Substitutions in a nanobody directed at a Caballeronia DUF6723 protein

The binder covers a patch of β-strands and adjoining loops on its target, a DUF6723 family protein from an unclassified Caballeronia. The strands present small, aliphatic and aromatic side chains, and the loops carry charged ones. All structures and effects on binding described here come from computation, not measurement.

Target sequence: MRRAKLKYLGSEMTAPASTQLCADDYAVYASYIVRFTGAYLGSLTVVRKTDGHVLYPFEGSSDIGPFPEKEAAVAAALELATKLVAGDIQCPEY

Starting nanobody: EVQLVESGGGLVQAGGSLRLSCVASGIDLENLNLAWYRQPPGNERDWVATIGEHFTFYADSVKGRFTVSRDNAKNTLYLQMNSLEPEDTATYYCWDQDRRIWGQGTLVTVSS

Co-folded model of the target and the binder:
């Protein structure tokens, strides 16, 4: 676990290090993969740009899909990204 | 027991290059989310670079000069550091994000 900086309270006029995260602090790459069977899976990478923390994929993450159409796969990936980003903004893990 | 061991640090002149290695034992590095951090003397650890299965990400301060890579056959994470500057002086740590495990660190000193 990354330790938070400790200097923001105890020194003469140190500026706080903490900043509220917002949606612009995240990179989202959503696409699809075509399986051998012709079905589509969502393909998703979500990274917090401030420190390179990877929100998706993570160990044990489930496939996004399958779907009969590529548009549904991409839409599901984007919906998942939205939930992951909103959750991290509310309670960031470091 | 999972361990990450960094090596390759040392003293280098500004403008020089170094390659750091992070050898893993007790775990396969393939497909894991891994990162390099550095701790300059007297400062907090700062993120340097992240590598995942299909992507790499870099802090702005090192982009274009540093390259993170992974050799699955050697179970080793690398950081190739080029065009080193005195501000790159730090102890460099590898990080397994999924297991939240740090290596012991390797010191890089860049002289002017």
């Amino acid at each position: 676990m990354r330790r938070a900086k400790l200097k923001y309270l105890g020194s003469e006029m140190t500026a706080p290090a903490s900043t509220q995260l917002c949606a612009d602090d995240y990179a989202v790459y959503a696409s699809y993969i075509v399986r051998f069977t012709g079905a589509y899976l969502g393909s998703l990478t979500v990274v917090r740009k401030t420190d390179g923390h990877v929100l998706y994929p993570f160990e044990g993450s489930s496939d996004i899909g399958p779907f009969p159409e590529k548009e549904a796969a991409v839409a599901a990936a984007l919906e998942l990204a939205t939930k992951l980003v909103a959750g991290d903004i509310q309670c960031p893990e470091y | 027991e999972v361990q990450l061991v960094e090596s390759g640090g040392g003293l280098v002149q500004a403008g020089g290059s170094l390659r750091l290695s992070c050898v893993a034992s007790g775990i396969d590095l393939e497909n894991l989310n891994l990162a390099w951090y550095r701790q300059p003397p007297g400062n907090e650890r700062d993120w340097v670079a992240t590598i995942g299965e299909h992507f790499t990400f870099y802090a702005d301060s090192v982009k274009g000069r540093f390259t993170v890579s992974r050799d699955n056959a050697k179970n080793t994470l690398y950081l190739q550091m080029n065009s080193l500057e005195p501000e790159d002086t730090a102890t460099y740590y590898c990080w397994d994000q999924d297991r939240r495990i740090w290596g012991q660190g390797t010191l890089v000193t860049v002289s002017s």

Residues are numbered sequentially along each chain, not by an antibody scheme. In the starting model, binder Phe55 and Phe57 in CDR2 lie on the target's strands, while Asn33 in CDR1 and Gln97 in CDR3 flank target Val54. Framework Trp47 rests against target Asp51 and Gly52, and CDR3 arginines form salt bridges with target Glu59 and Glu93. All substitutions are in the binder, and each mutant is compared with the baseline, the best design up to that point.

(1) The substitution p.Glu53Arg reverses the charge of a CDR2 residue that has no lasting contact with the target. It is predicted to be neutral. Arginine finds no partner either, which probably explains why the charge matters little.

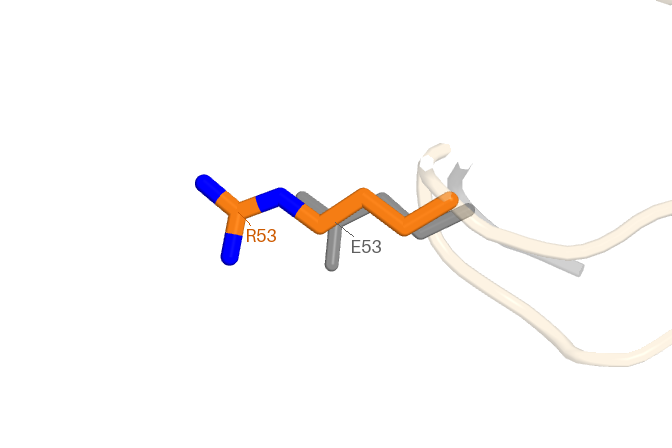
Binder p.Glu53Arg, with the old side chain gray and the new one orange; target residues, blue in these close-ups, are too distant to appear here. These views use one predicted model apiece and draw its polar contacts as dashes; the text goes by what most predictions agree on, which may be fewer bonds.

(2) In CDR2, p.Thr50Lys replaces a threonine that hydrogen-bonds to the backbone of target Gly52. The mutant ranks far worse and yields no reliable binding pose. A long, charged side chain likely cannot fit where the target backbone comes so close.

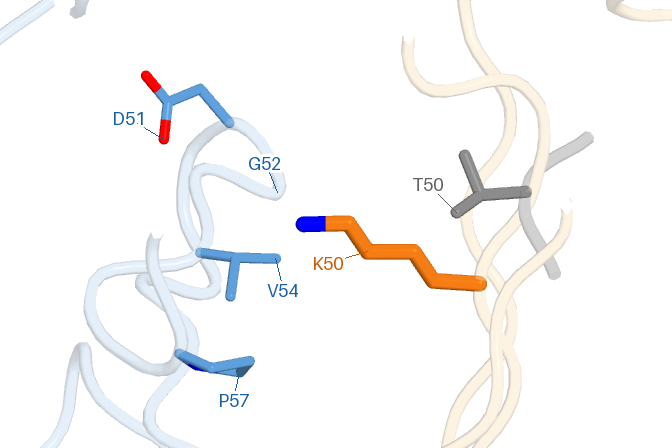
Binder p.Thr50Lys beside target Asp51, Gly52, Val54 and Pro57.

(3) The pair p.Gly52Val/p.Phe55Leu alters a CDR2 glycine without stable contacts and a ring lying against target Thr45, Val47 and Val54. It scores above the baseline and replaces it. In a shifted pose, the new valine meets target Thr45, Val54 and Pro57, and the leucine meets target Tyr29 and Thr45. Binder Trp47 also reaches target Lys49, binder Phe57 reaches target Thr45, and binder Gln97 hydrogen-bonds to target His53. Nonpolar contact appears better distributed across the strands, although neither substitution can be credited alone.

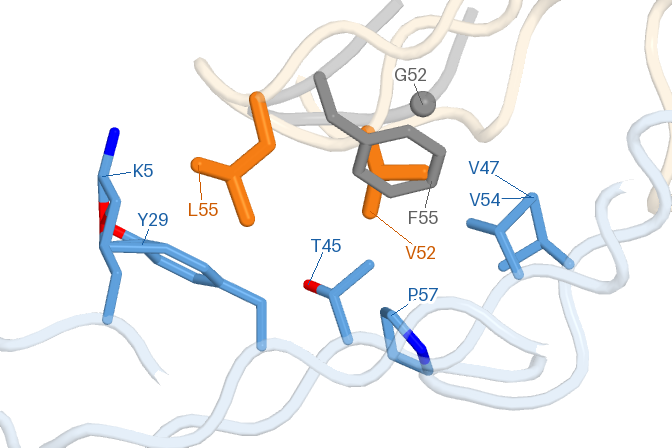
Binder p.Gly52Val/p.Phe55Leu with target Tyr29, Thr45, Val47, Val54 and Pro57.

(4) With p.Leu55Asp/p.Phe57Glu, acids replace the leucine on target Tyr29 and Thr45 and the ring on target Ala27, Thr45 and Val47. The combination is predicted to be strongly deleterious. No dependable pose emerges, plausibly because carboxylates are costly to bury against this largely nonpolar surface.

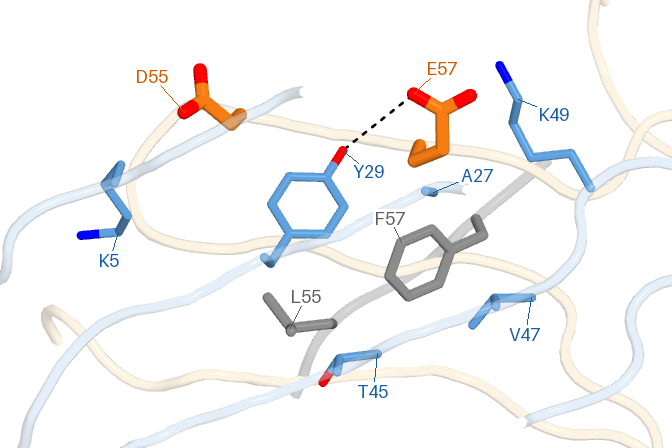
Binder p.Leu55Asp/p.Phe57Glu with target Ala27, Tyr29, Thr45 and Val47.

(5) The mutant p.Leu55Ala/p.Asp98Arg shortens the same leucine and reverses the charge of a CDR3 aspartate close to target Glu59. It ranks level with the baseline, which is retained. The alanine still touches target Tyr29, while the arginine engages nothing consistently. Binder Trp47 gains target Val47 and binder Phe57 gains target Tyr29, but binder Asn33 loses its contacts and Thr50 its hydrogen bond. Relief of charge repulsion may offset these losses.

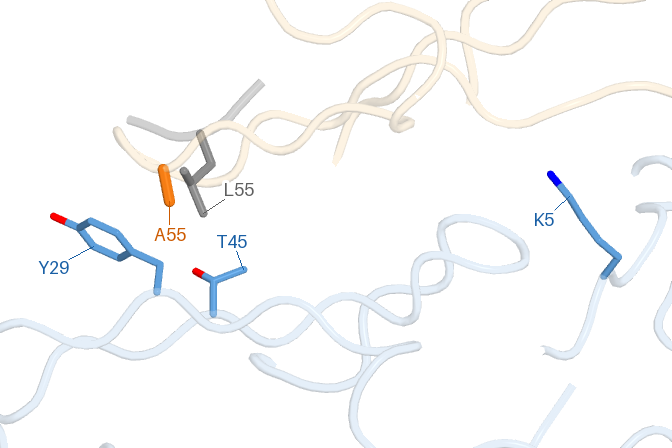
Binder p.Leu55Ala near target Lys5, Tyr29 and Thr45.

(6) Next, p.Asn31Gly/p.His54Glu changes a CDR1 and a CDR2 residue, neither in regular contact with the target. The pair is predicted to be tolerated, without gain. Both replacements also stay clear of the target, consistent with peripheral positions.

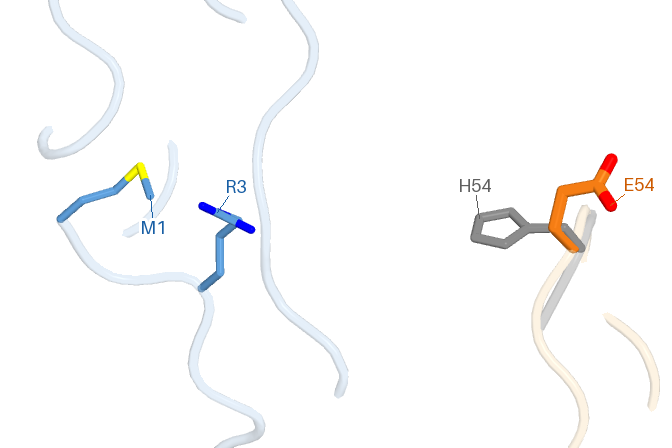
Binder p.His54Glu with target Met1 and Arg3.

(7) The substitution p.Val52Tyr puts a ring in place of the valine nestled among target Thr45, Val54 and Pro57. The mutant scores far below the baseline. Its placement on the target is uncertain, suggesting that a space that admits glycine or valine is too small for tyrosine.

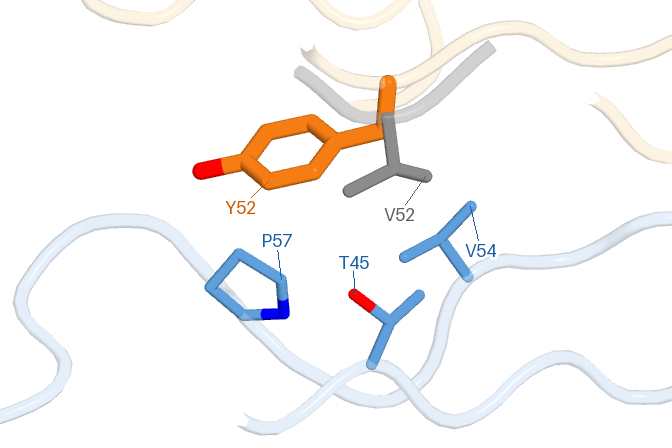
Binder p.Val52Tyr among target Thr45, Val54 and Pro57.

(8) In p.Asn33Met/p.Val52Leu, that valine is lengthened along with the asparagine that touches target Val54 and hydrogen-bonds to the backbone of target Pro57. A large deleterious effect is predicted, and no credible pose is found. Crowding and loss of the amide are both possible causes, and the pair does not separate them.

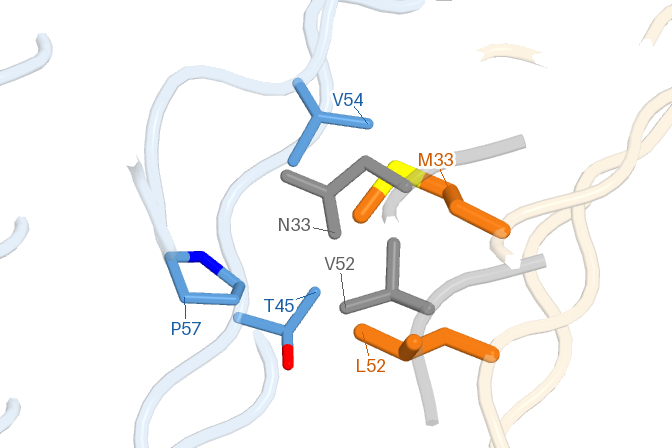
Binder p.Asn33Met/p.Val52Leu with target Thr45, Val54 and Pro57.

(9) The pair p.Thr50Asn/p.Asp98His replaces the threonine bonded to target Gly52 and the aspartate near target Glu59. It ranks much worse than the baseline. The new asparagine keeps the backbone bond and presses against that glycine, the histidine hydrogen-bonds to target Glu59, and binder Phe57 gains target Tyr29. Binder Asn33 loses its hold on target Val54 and Pro57, but it does so in mutant 5 as well, so the contacts do not fully explain the drop.

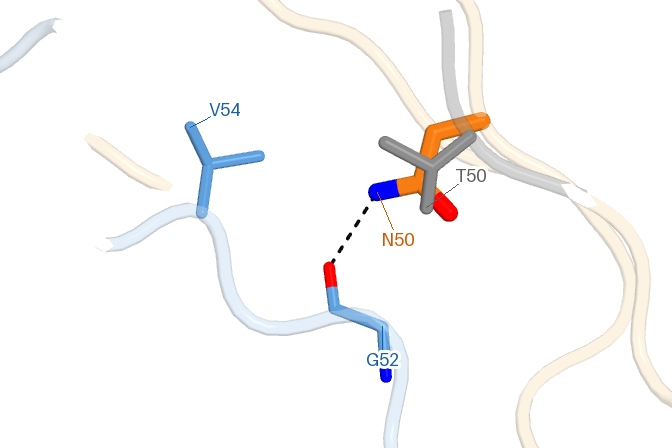
Binder p.Thr50Asn beside target Gly52 and Val54.

(10) On its own, p.Asp98Asn exchanges the carboxylate near target Glu59 for an amide of similar size. This is predicted to be beneficial, and the mutant becomes the baseline. The asparagine only grazes the glutamate, so the gain probably comes from removing repulsion between like charges.

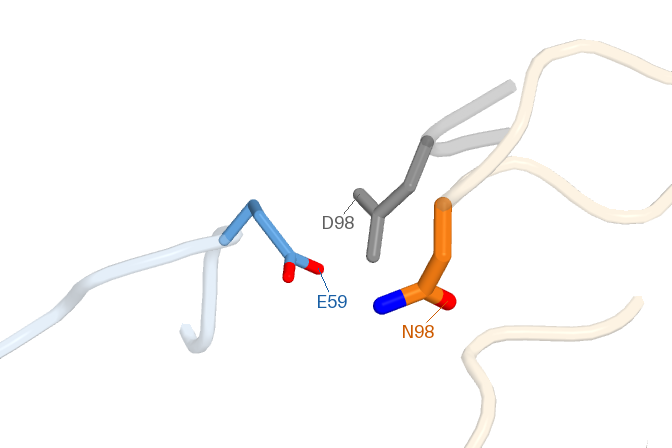
Binder p.Asp98Asn next to target Glu59.

(11) The substitution p.Glu53Arg recurs on this baseline, where the glutamate still lacks a regular partner. The ranking is essentially unchanged. The pose shifts and the arginine brushes target Ser43, apparently too lightly to matter.

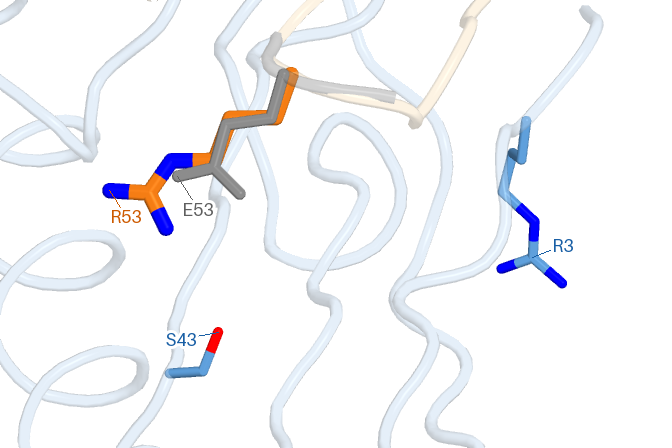
Binder p.Glu53Arg with target Arg3 and Ser43.

(12) In CDR3, p.Arg100Asn removes an arginine that pairs with target Glu93 in the starting model but has no persistent contact in the current baseline. It is predicted to be severely damaging. The pose moves, and the asparagine also makes no stable contact. Direct contacts do not account for this result; longer-range attraction or an effect on loop shape might.

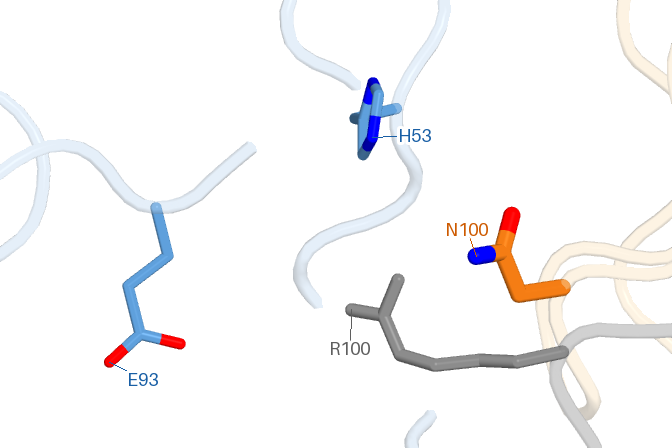
Binder p.Arg100Asn with target His53 and Glu93.

(13) With p.Leu55Glu, an acid takes the place of the leucine against target Tyr29 and Thr45. The mutant falls far below the baseline in rank. The glutamate touches and hydrogen-bonds to target Tyr29 but no longer meets target Thr45. Since alanine is tolerated here in mutant 5, partial burial of a charge is a likelier cause than lost contact alone.

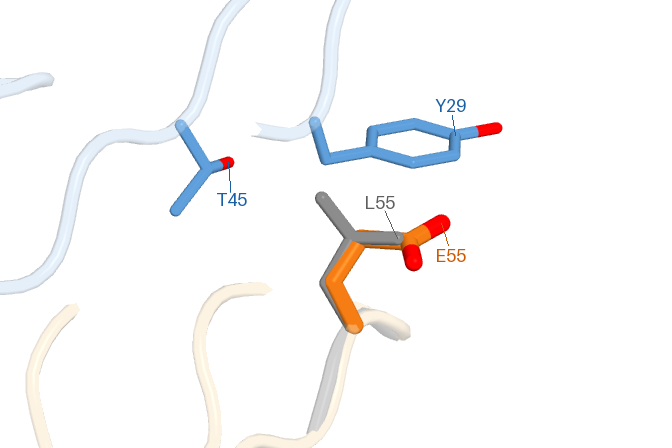
Binder p.Leu55Glu with target Tyr29 and Thr45, the old binder superimposed on the new pose.

(14) The substitution p.Asn33Ala trims the CDR1 residue that contacts target Val54 and the backbone of target Pro57. The predicted effect is highly deleterious. Alanine still touches the valine but forms no hydrogen bond, which suggests that the amide contributes to the fit.

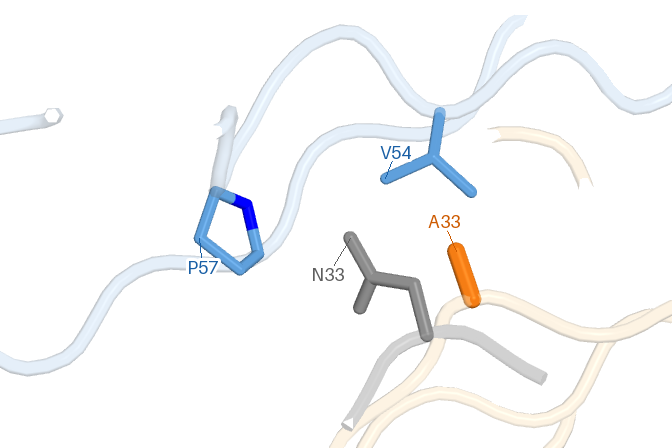
Binder p.Asn33Ala beside target Val54 and Pro57.

(15) The mutant p.Thr50Val/p.Phe57Trp removes the hydroxyl facing target Gly52 and enlarges the ring that now spans target Ala27, Tyr29, Thr45 and Val47. It scores below the baseline. Tryptophan covers the same residues, while valine touches the glycine without a hydrogen bond. Either the missing bond or the bulkier ring could be responsible.

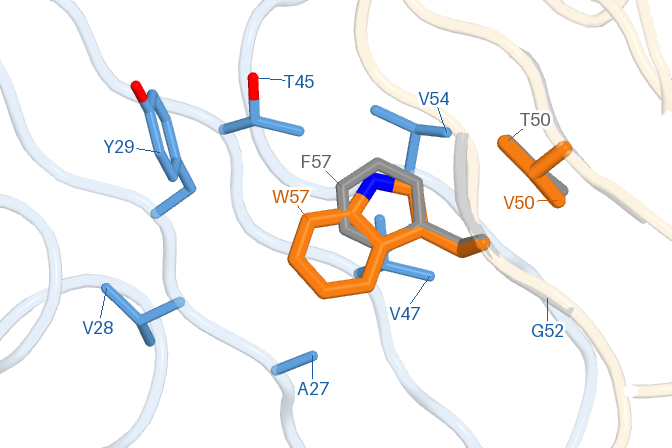
Binder p.Thr50Val/p.Phe57Trp with target Ala27, Tyr29, Thr45, Val47 and Gly52, the old binder superimposed on the new pose.

(16) The pair p.Leu32Ala/p.Glu53Asp shortens a CDR1 and a CDR2 side chain, neither of which engages the target steadily. Its predicted effect is neutral. Although the pose shifts, both new residues remain out of contact, which likely accounts for the tolerance.

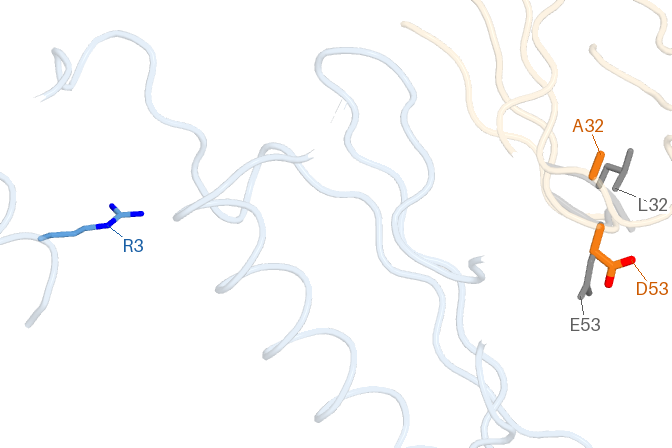
Binder p.Leu32Ala/p.Glu53Asp with target Arg3.

(17) In p.Thr50Lys/p.Gln97Ser, the threonine bonded to target Gly52 changes together with the glutamine that lies against target His53 and Val54 and bonds to the latter's backbone. The mutant ranks far worse and has no well-defined pose. The lysine alone does the same in mutant 2, so little can be inferred about the serine.

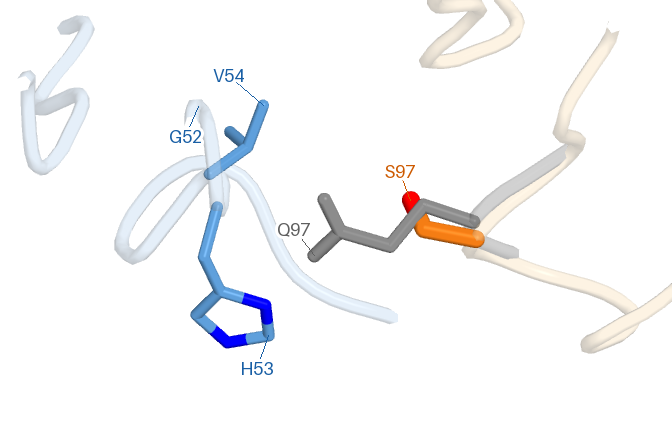
Binder p.Gln97Ser with target Gly52, His53 and Val54, the mutant superimposed on the earlier design's pose.

(18) With p.Thr50Ser/p.Phe57Thr, the residue bonded to target Gly52 loses a methyl group, and the ring over target Ala27, Tyr29, Thr45 and Val47 gives way to a small polar side chain. The pair is predicted to be very damaging, and the binding pose is unresolved. Serine retains a hydroxyl, making loss of aromatic cover a plausible cause, though it is not isolated.

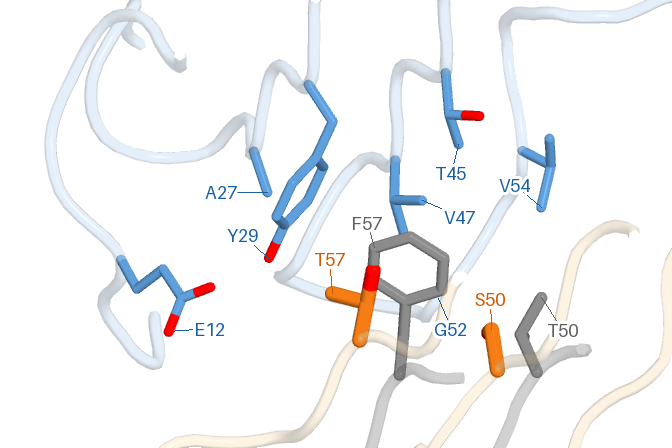
Binder p.Thr50Ser/p.Phe57Thr with target Ala27, Tyr29, Thr45, Val47 and Gly52.

(19) The substitution p.Asn33Tyr enlarges the residue that touches target Val54 and bonds to the backbone of target Pro57. It scores far below the baseline. Tyrosine preserves both interactions and also leans on the proline, while binder Val52 loses contact with that proline. The ring may displace its neighbor, so a hydrogen bond here seems insufficient without the right size.

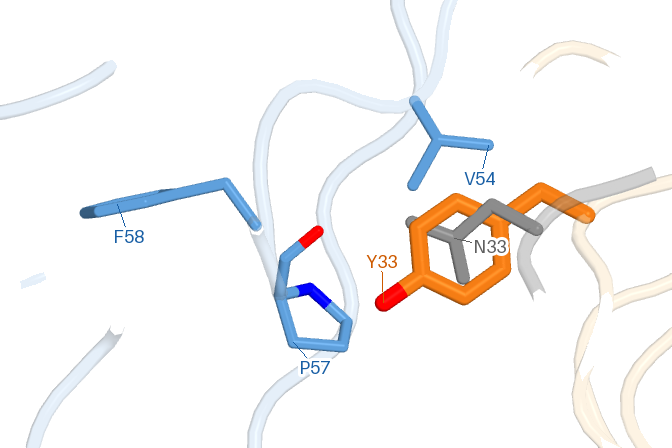
Binder p.Asn33Tyr with target Val54, Pro57 and Phe58.

The best design overall is mutant 10, which carries p.Gly52Val/p.Phe55Leu/p.Asp98Asn. It ranks far better than the starting nanobody, and its interface is predicted with moderate confidence.

Final nanobody: EVQLVESGGGLVQAGGSLRLSCVASGIDLENLNLAWYRQPPGNERDWVATIVEHLTFYADSVKGRFTVSRDNAKNTLYLQMNSLEPEDTATYYCWDQNRRIWGQGTLVTVSS

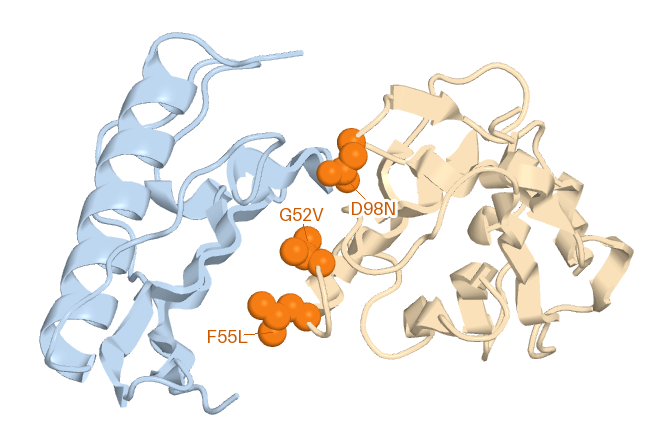
The final complex, with the target pale blue, the binder pale orange and the side chains that differ from the start as orange spheres.

The predictions favor uncharged, nonpolar cover over the target's strands. Binder Val52 fits among target Thr45, Val54 and Pro57, binder Leu55 lies on target Tyr29 and Thr45, and binder Phe57 spans target Ala27, Tyr29, Thr45 and Val47. Around this patch, they favor compact polar side chains facing the target backbone, with binder Asn33 bonded to target Pro57 and binder Thr50 to target Gly52. Binder Gln97 bonds to the backbone of target Val54, although its contribution is not tested separately. In the framework, Trp47 covers target Lys49, Asp51 and Gly52, and Tyr37 bonds to the backbone of target Asp51.

Near target Glu59, a neutral amide at binder position 98 is preferred to an acid, and binder Arg100 appears worth keeping despite its lack of stable contacts. Binder positions 31, 32, 53 and 54 tolerate the changes tried. The predictions argue against acids over the strands, lysine at binder position 50, a bulky ring at 52, and either trimming or enlarging binder Asn33.